Engineer: The target is an archaeal GNAT family N-acetyltransferase: MVVRRSRMAKPGEDLPAGYFATRYQTLRQPLGFPAGAEHIADDGQALHAWVGVDGEVVAVGRAHLIPPDEDGSAADHAGADAATCPAFAPLNGADDFPTPDELRPAFQIRQMGTLEKWRRQGCARDILELLETGARTQWGCASGWLQARLPAITFYERMGWTAFGPTYEVEGIGPHVSMYKLCR

The starting design is a 65-residue minibinder: MITVEELINNEELLRDWARRVLSDRKLRKLMEAFREFRRRVGGGGRVSEEKAIAFASDFLERYYF

Modelled complex:
């Protein structure tokens, strides 16, 4: 019998031993990055979620609060052409687009990775649900923002996320689009 | 497998790695950031693993992506 568990850690709580190894294997190693590049300076302030199967971490993801004095575009895969986080820089001319007051506080999803053997089995869905709930309970977030690689757009749309703005290139990784979701 | 600590403590190795993995623009950004980092930490000694990882994380967040 395979024992699978989806778990989340609050900011500063301990993470399972394999958490960063899976981040490396899915998000750093394919880009040719050295060991150690899986660590991010603000990981201690982020929510982290993972799926464990028989003691192995097979999928990971994180969410962080977008600081209210930042626009969310500058720190993570923004590129010059990226659509700015709508919580801080609303899109002009976009009918029915929420106002910044309706979108704040906002969180950003980052570092979603699933080991190839475990893809398409609901791991990323479990992680995303935990992070969305955690951002609401931990920070009172009204909305979330992320930058999706084009192949992942359908997954996020099924999870209730909405693409907006242009497709843009993230050098070394490929084309992306920004997405947001209103929390309820 | 090569580590962030090994790269940050050997500029020739860092540059060789960066030439294989990064665009020319990102290579220039990396080497500029690296030289500034080494100046701040006082130049002469071996950089600890913790400090090397902190530099790599900062570079990825500010310049690579």

How does it sit?

Analyst: Every structure and binding effect here is a computed estimate, not a measurement. The binder's N-terminus and first two helices meet the target loop around Phe33 and Pro34. Its third helix offers Arg25 and Lys26 to target Glu171. Its fourth helix and tail run past target Phe33, His39, Arg110 and His77.

Engineer: Do A56M and R62K, both in helix 4, strengthen binding?

Analyst: Yes, predicted binding is much stronger, and this candidate becomes the working design. Neither original residue has a steady target contact. Met56 only brushes target Pro34 and Lys62 makes no lasting contact, so the gain is largely unexplained and neither mutation can take sole credit.

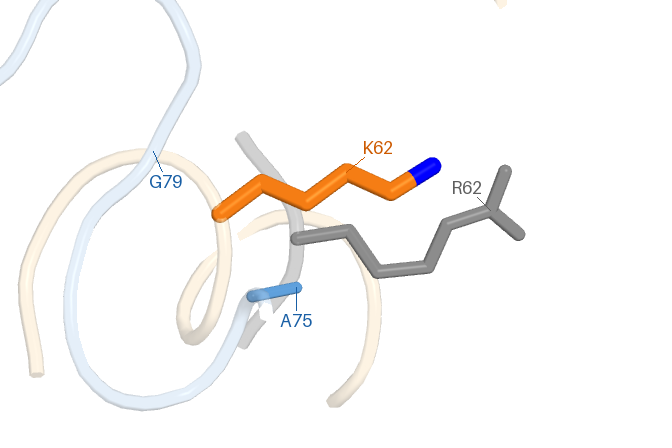
R62K near target Ala75 and Gly79, with the old side chain gray, the new one orange and target residues blue. Dashes in these pictures mark polar contacts in a single prediction; only those that persist from model to model count as bonds in the text.

Engineer: After W17T in helix 2 and K29Y in helix 3, does the binder attach better?

Analyst: No, it is predicted to attach far less well, with no reliable placement. Trp17 hydrogen-bonds to the backbone of target Gly32 and lies against Phe33 and Pro34, while Lys29 has no steady contact. Threonine probably cannot span that surface, though the two mutations are not separated.

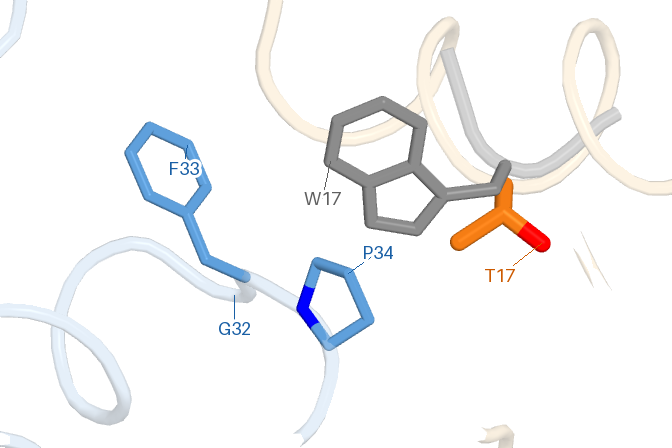
W17T laid onto the earlier design's pose, by target Gly32, Phe33 and Pro34.

Engineer: Does the variant with V21H in helix 2 and I53Q in helix 4 lose affinity?

Analyst: Yes, predicted affinity falls sharply. Val21 touches target Gly32 and Phe33, but histidine keeps only Gly32. Gln53 meets target Gly36 and His39, as isoleucine does. Both mutations make nonpolar contact points polar, so either could contribute.

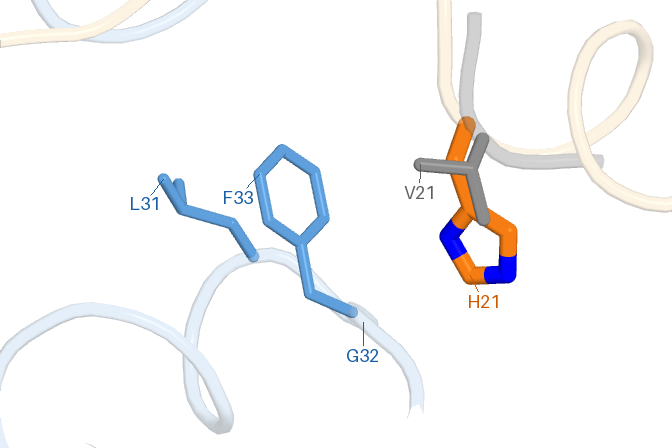
V21H beside target Leu31, Gly32 and Phe33.

Engineer: Does L60F, in helix 4, strengthen binding?

Analyst: No, modelled binding gets much weaker. Leu60 rests against target Phe33. Phenylalanine keeps that contact and adds Ala37, so lost contacts are not the explanation. The larger, rigid ring may simply fit poorly.

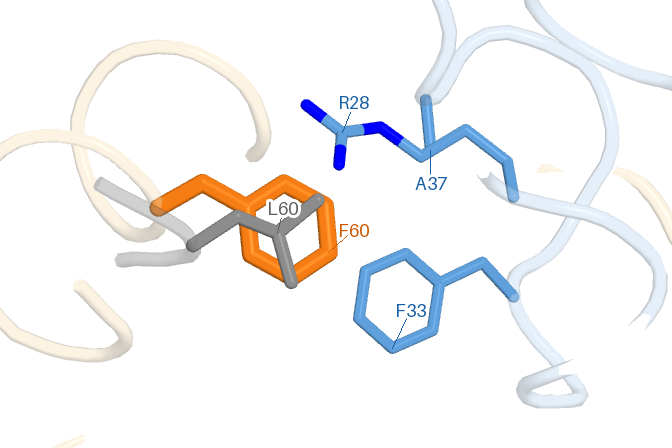
L60F among target Arg28, Phe33 and Ala37.

Engineer: Does the binder attach better with L60H?

Analyst: No, attachment is expected to be far poorer, and its position becomes uncertain. A polar ring replaces the leucine against target Phe33. With both rings faring badly, I infer that this spot prefers leucine's aliphatic shape.

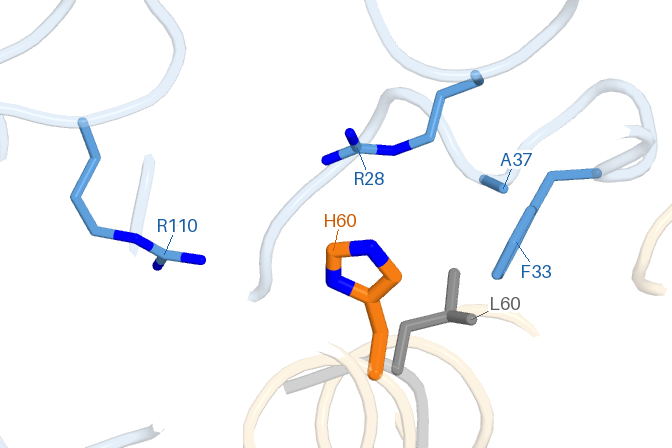
L60H with target Arg28, Phe33, Ala37 and Arg110.

Engineer: Does Y63V, at the end of helix 4, cost affinity?

Analyst: No, predicted affinity is about preserved. Neither tyrosine nor valine has a steady target contact here, so there is little to lose directly. The working design keeps Tyr63.

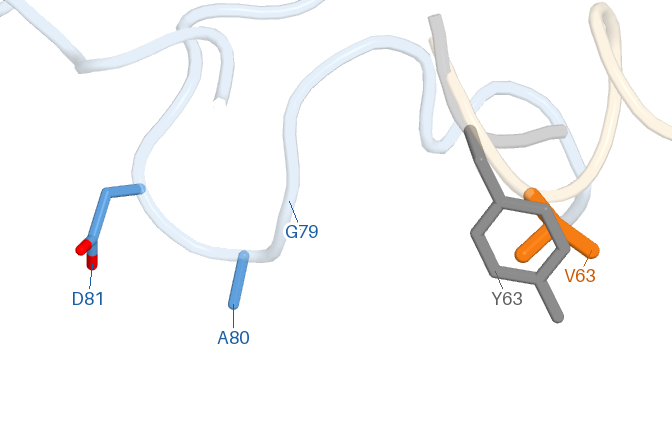
Y63V near target Gly79, Ala80 and Asp81.

Engineer: Do L7F in helix 1 and E61S in helix 4 strengthen binding?

Analyst: No, computed binding gets weaker. Phe7 touches target Pro34 as leucine does. Glu61 forms a salt bridge with target Arg110, whereas the short, neutral serine only grazes it. Binder Tyr64 also shifts from target Phe33 to Gln147. The missing charge is a plausible cause, but Phe7 may contribute.

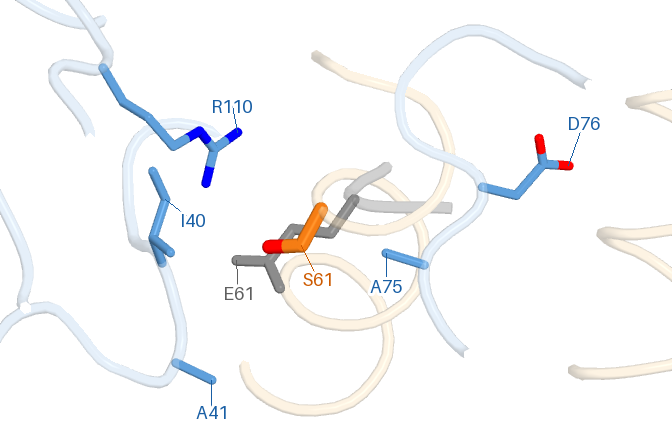
E61S with target Ile40, Asp76 and Arg110.

Engineer: After W17H and Y63H, does the binder attach better?

Analyst: No, it is predicted to attach much less well. His17 keeps tryptophan's hydrogen bond to target Gly32 but loses Phe33 and Pro34. His63 gains only a faint touch on target His77. This suggests the hydrogen bond is insufficient without the broad ring, although His63 could share the blame.

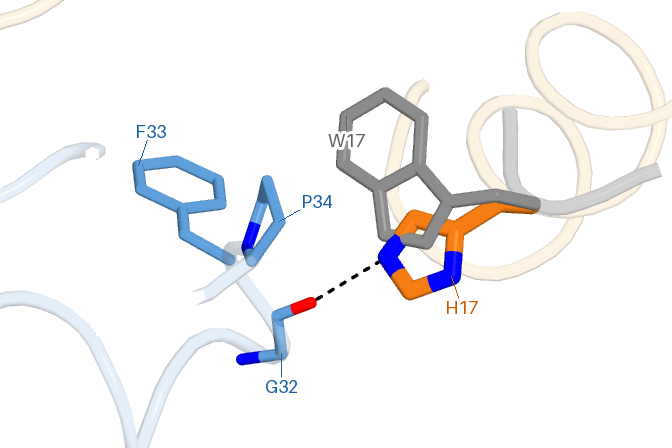
W17H against target Gly32, Phe33 and Pro34.

Engineer: Does the Y63L variant lose affinity?

Analyst: Yes, modelled affinity drops. Leucine, like tyrosine, makes no steady target contact, so the contacts do not explain why it fares worse when valine is tolerated.

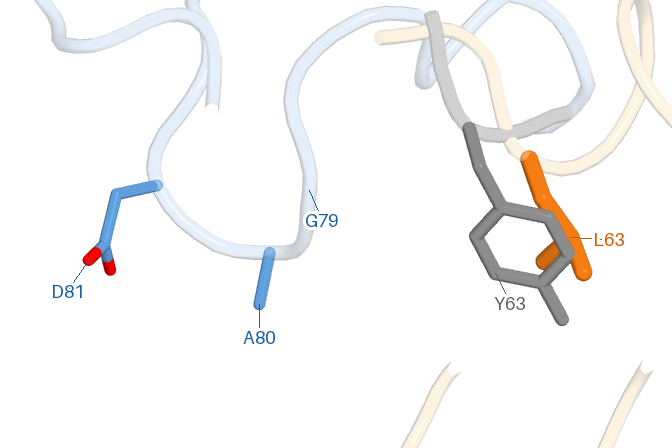
Y63L near target Gly79, Ala80 and Asp81.

Engineer: Do S57N and E61L, both in helix 4, strengthen binding?

Analyst: No, predicted binding gets far weaker. Ser57 hydrogen-bonds to the backbone of target His39 and Ala41, while the bulkier asparagine merely skims His39 and Ile40. Leu61 cannot form glutamate's salt bridge with target Arg110. Binder Phe65 gains a backbone hydrogen bond to that arginine, apparently too little to offset the combined losses.

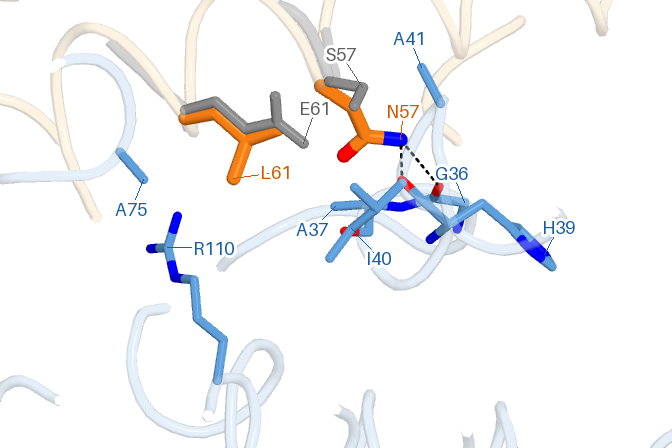
E61L and S57N with target His39, Ile40, Ala41 and Arg110.

Engineer: With W17V alone, does the binder attach better?

Analyst: No, predicted attachment is far worse, with no dependable binding position. Valine is nonpolar, but it lacks both tryptophan's reach across target Phe33 and Pro34 and its donor for Gly32. This single mutation shows that the predictions depend on Trp17 itself.

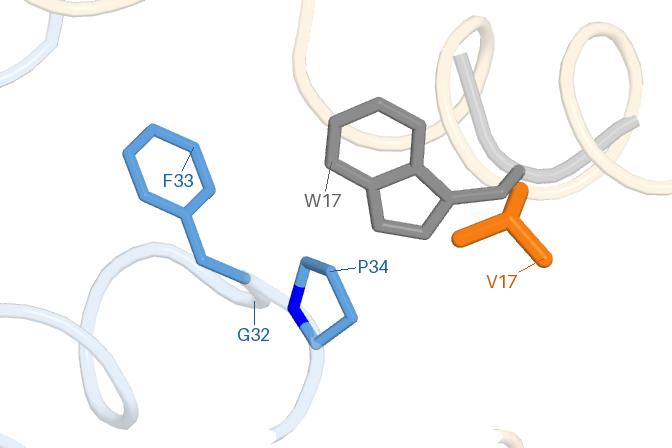
W17V laid onto the earlier design's pose, by target Gly32, Phe33 and Pro34.

Engineer: Does the variant with T3F, in the N-terminal loop, and V21P lose affinity?

Analyst: Yes, a great deal in the prediction, and where it sits is unclear. Thr3 only brushes target Pro34 and Ala35, while Val21 rests on Gly32 and Phe33. Proline lacks the backbone NH a helix uses and may distort helix 2, but the bulky Phe3 cannot be excluded.

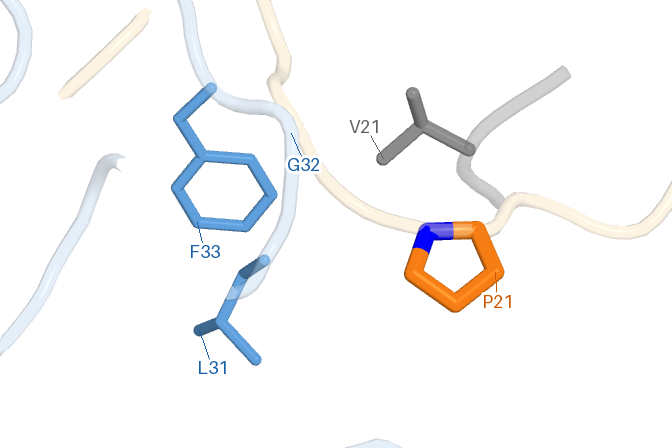
V21P laid onto the earlier design's pose, by target Leu31, Gly32 and Phe33.

Engineer: Does F65P, at the C-terminus, strengthen binding?

Analyst: Yes, predicted binding is much stronger, and this becomes the working design. Phe65 touches just target His77. Proline keeps that, adds Gln147 and Val170, and hydrogen-bonds through its backbone to Arg110. Binder Ser23 also settles against target Glu171. The compact ring probably lets the tail tuck in, with no helix to interrupt.

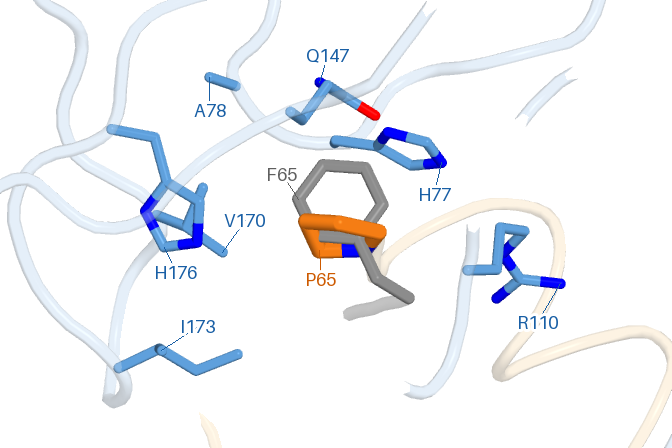
F65P among target His77, Arg110, Gln147 and Val170.

Engineer: After E61D, does the binder attach better?

Analyst: No, it is expected to attach about as before, so Glu61 stays. The shorter aspartate keeps the salt bridge to target Arg110. It gives up the Ile40 contact and a backbone hydrogen bond to His77, but also escapes the like charge of target Asp42. Binder Arg25 loses its bridge to target Glu171, while Tyr64 gains target Val170. Keeping the charge at position 61 seems to matter more than length.

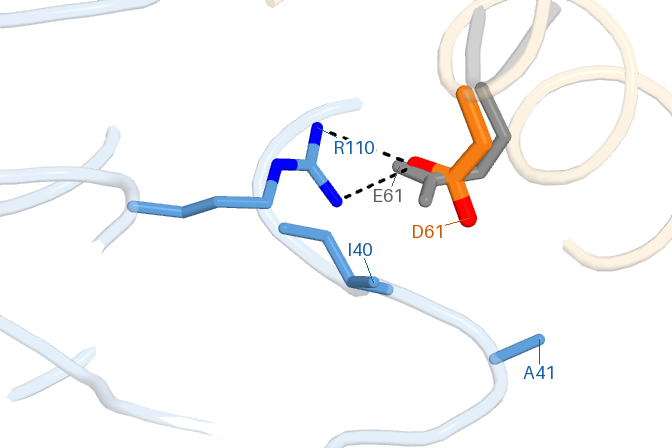
E61D with target Ile40, Ala41 and Arg110.

Engineer: Does the variant with R25I, in helix 3, and E61Q lose affinity?

Analyst: Yes, computed affinity declines. Arg25 forms salt bridges with target Asp76 and Glu171, while isoleucine holds no contact. Gln61 keeps the backbone hydrogen bond to target His77 but loses the Arg110 bridge. Removing these charge pairs probably hurts, though each mutation's share is unknown.

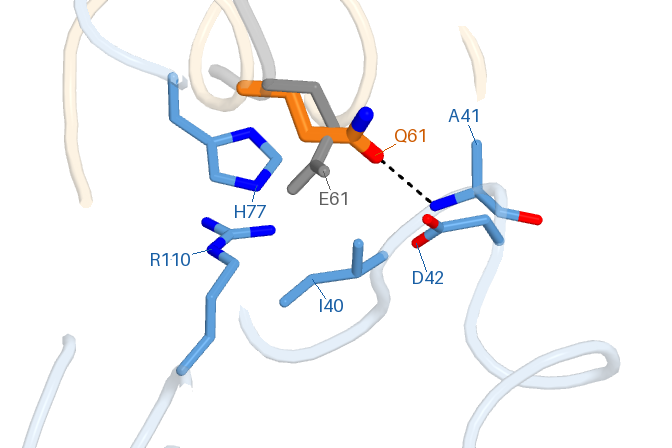
E61Q with target Ile40, Asp42, His77 and Arg110.

Engineer: Does Y64S, in the tail, strengthen binding?

Analyst: No, modelled binding gets far weaker. Tyr64 lies against target Phe33 and Ile173. Serine loses both, keeping only the backbone hydrogen bond to His77, and binder Pro65 slips from target Gln147 to Ile173. The aromatic ring probably fills a nonpolar gap and positions the tail.

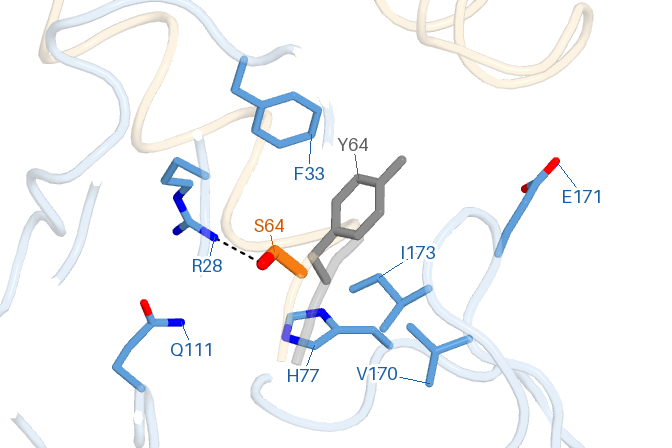
Y64S among target Phe33, His77 and Ile173.

Engineer: Which design comes out best?

Analyst: The one carrying A56M, R62K and F65P, predicted to bind far better than the start, with a confidently modelled interface: MITVEELINNEELLRDWARRVLSDRKLRKLMEAFREFRRRVGGGGRVSEEKAIAFMSDFLEKYYP

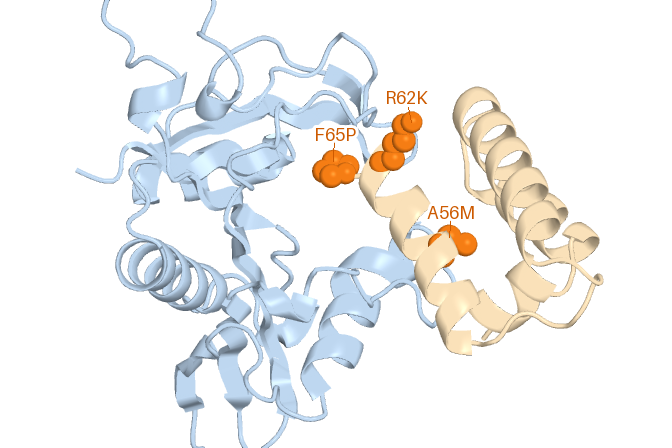
The final complex, target pale blue and binder pale orange, with side chains that differ from the start as orange spheres.

Engineer: What does this target want from a binder?

Analyst: The predictions favor nonpolar cover around target Phe33 and Pro34: tryptophan at binder position 17, leucine at 60 and a large aromatic side chain at 64. They favor a compact proline at 65, against target His77, Gln147 and Val170. Met56 and Lys62 are supported only as a pair.

With less certainty, because those mutations come in pairs, they favor a small nonpolar residue at 21, serine at 57 for the target backbone, arginine at 25 facing target Asp76 and Glu171, and either acidic residue at 61 facing target Arg110. They argue against shrinking Trp17 or Tyr64, putting a ring at 60 or leucine at 63, and probably against proline within helix 2 or neutralizing those salt bridges.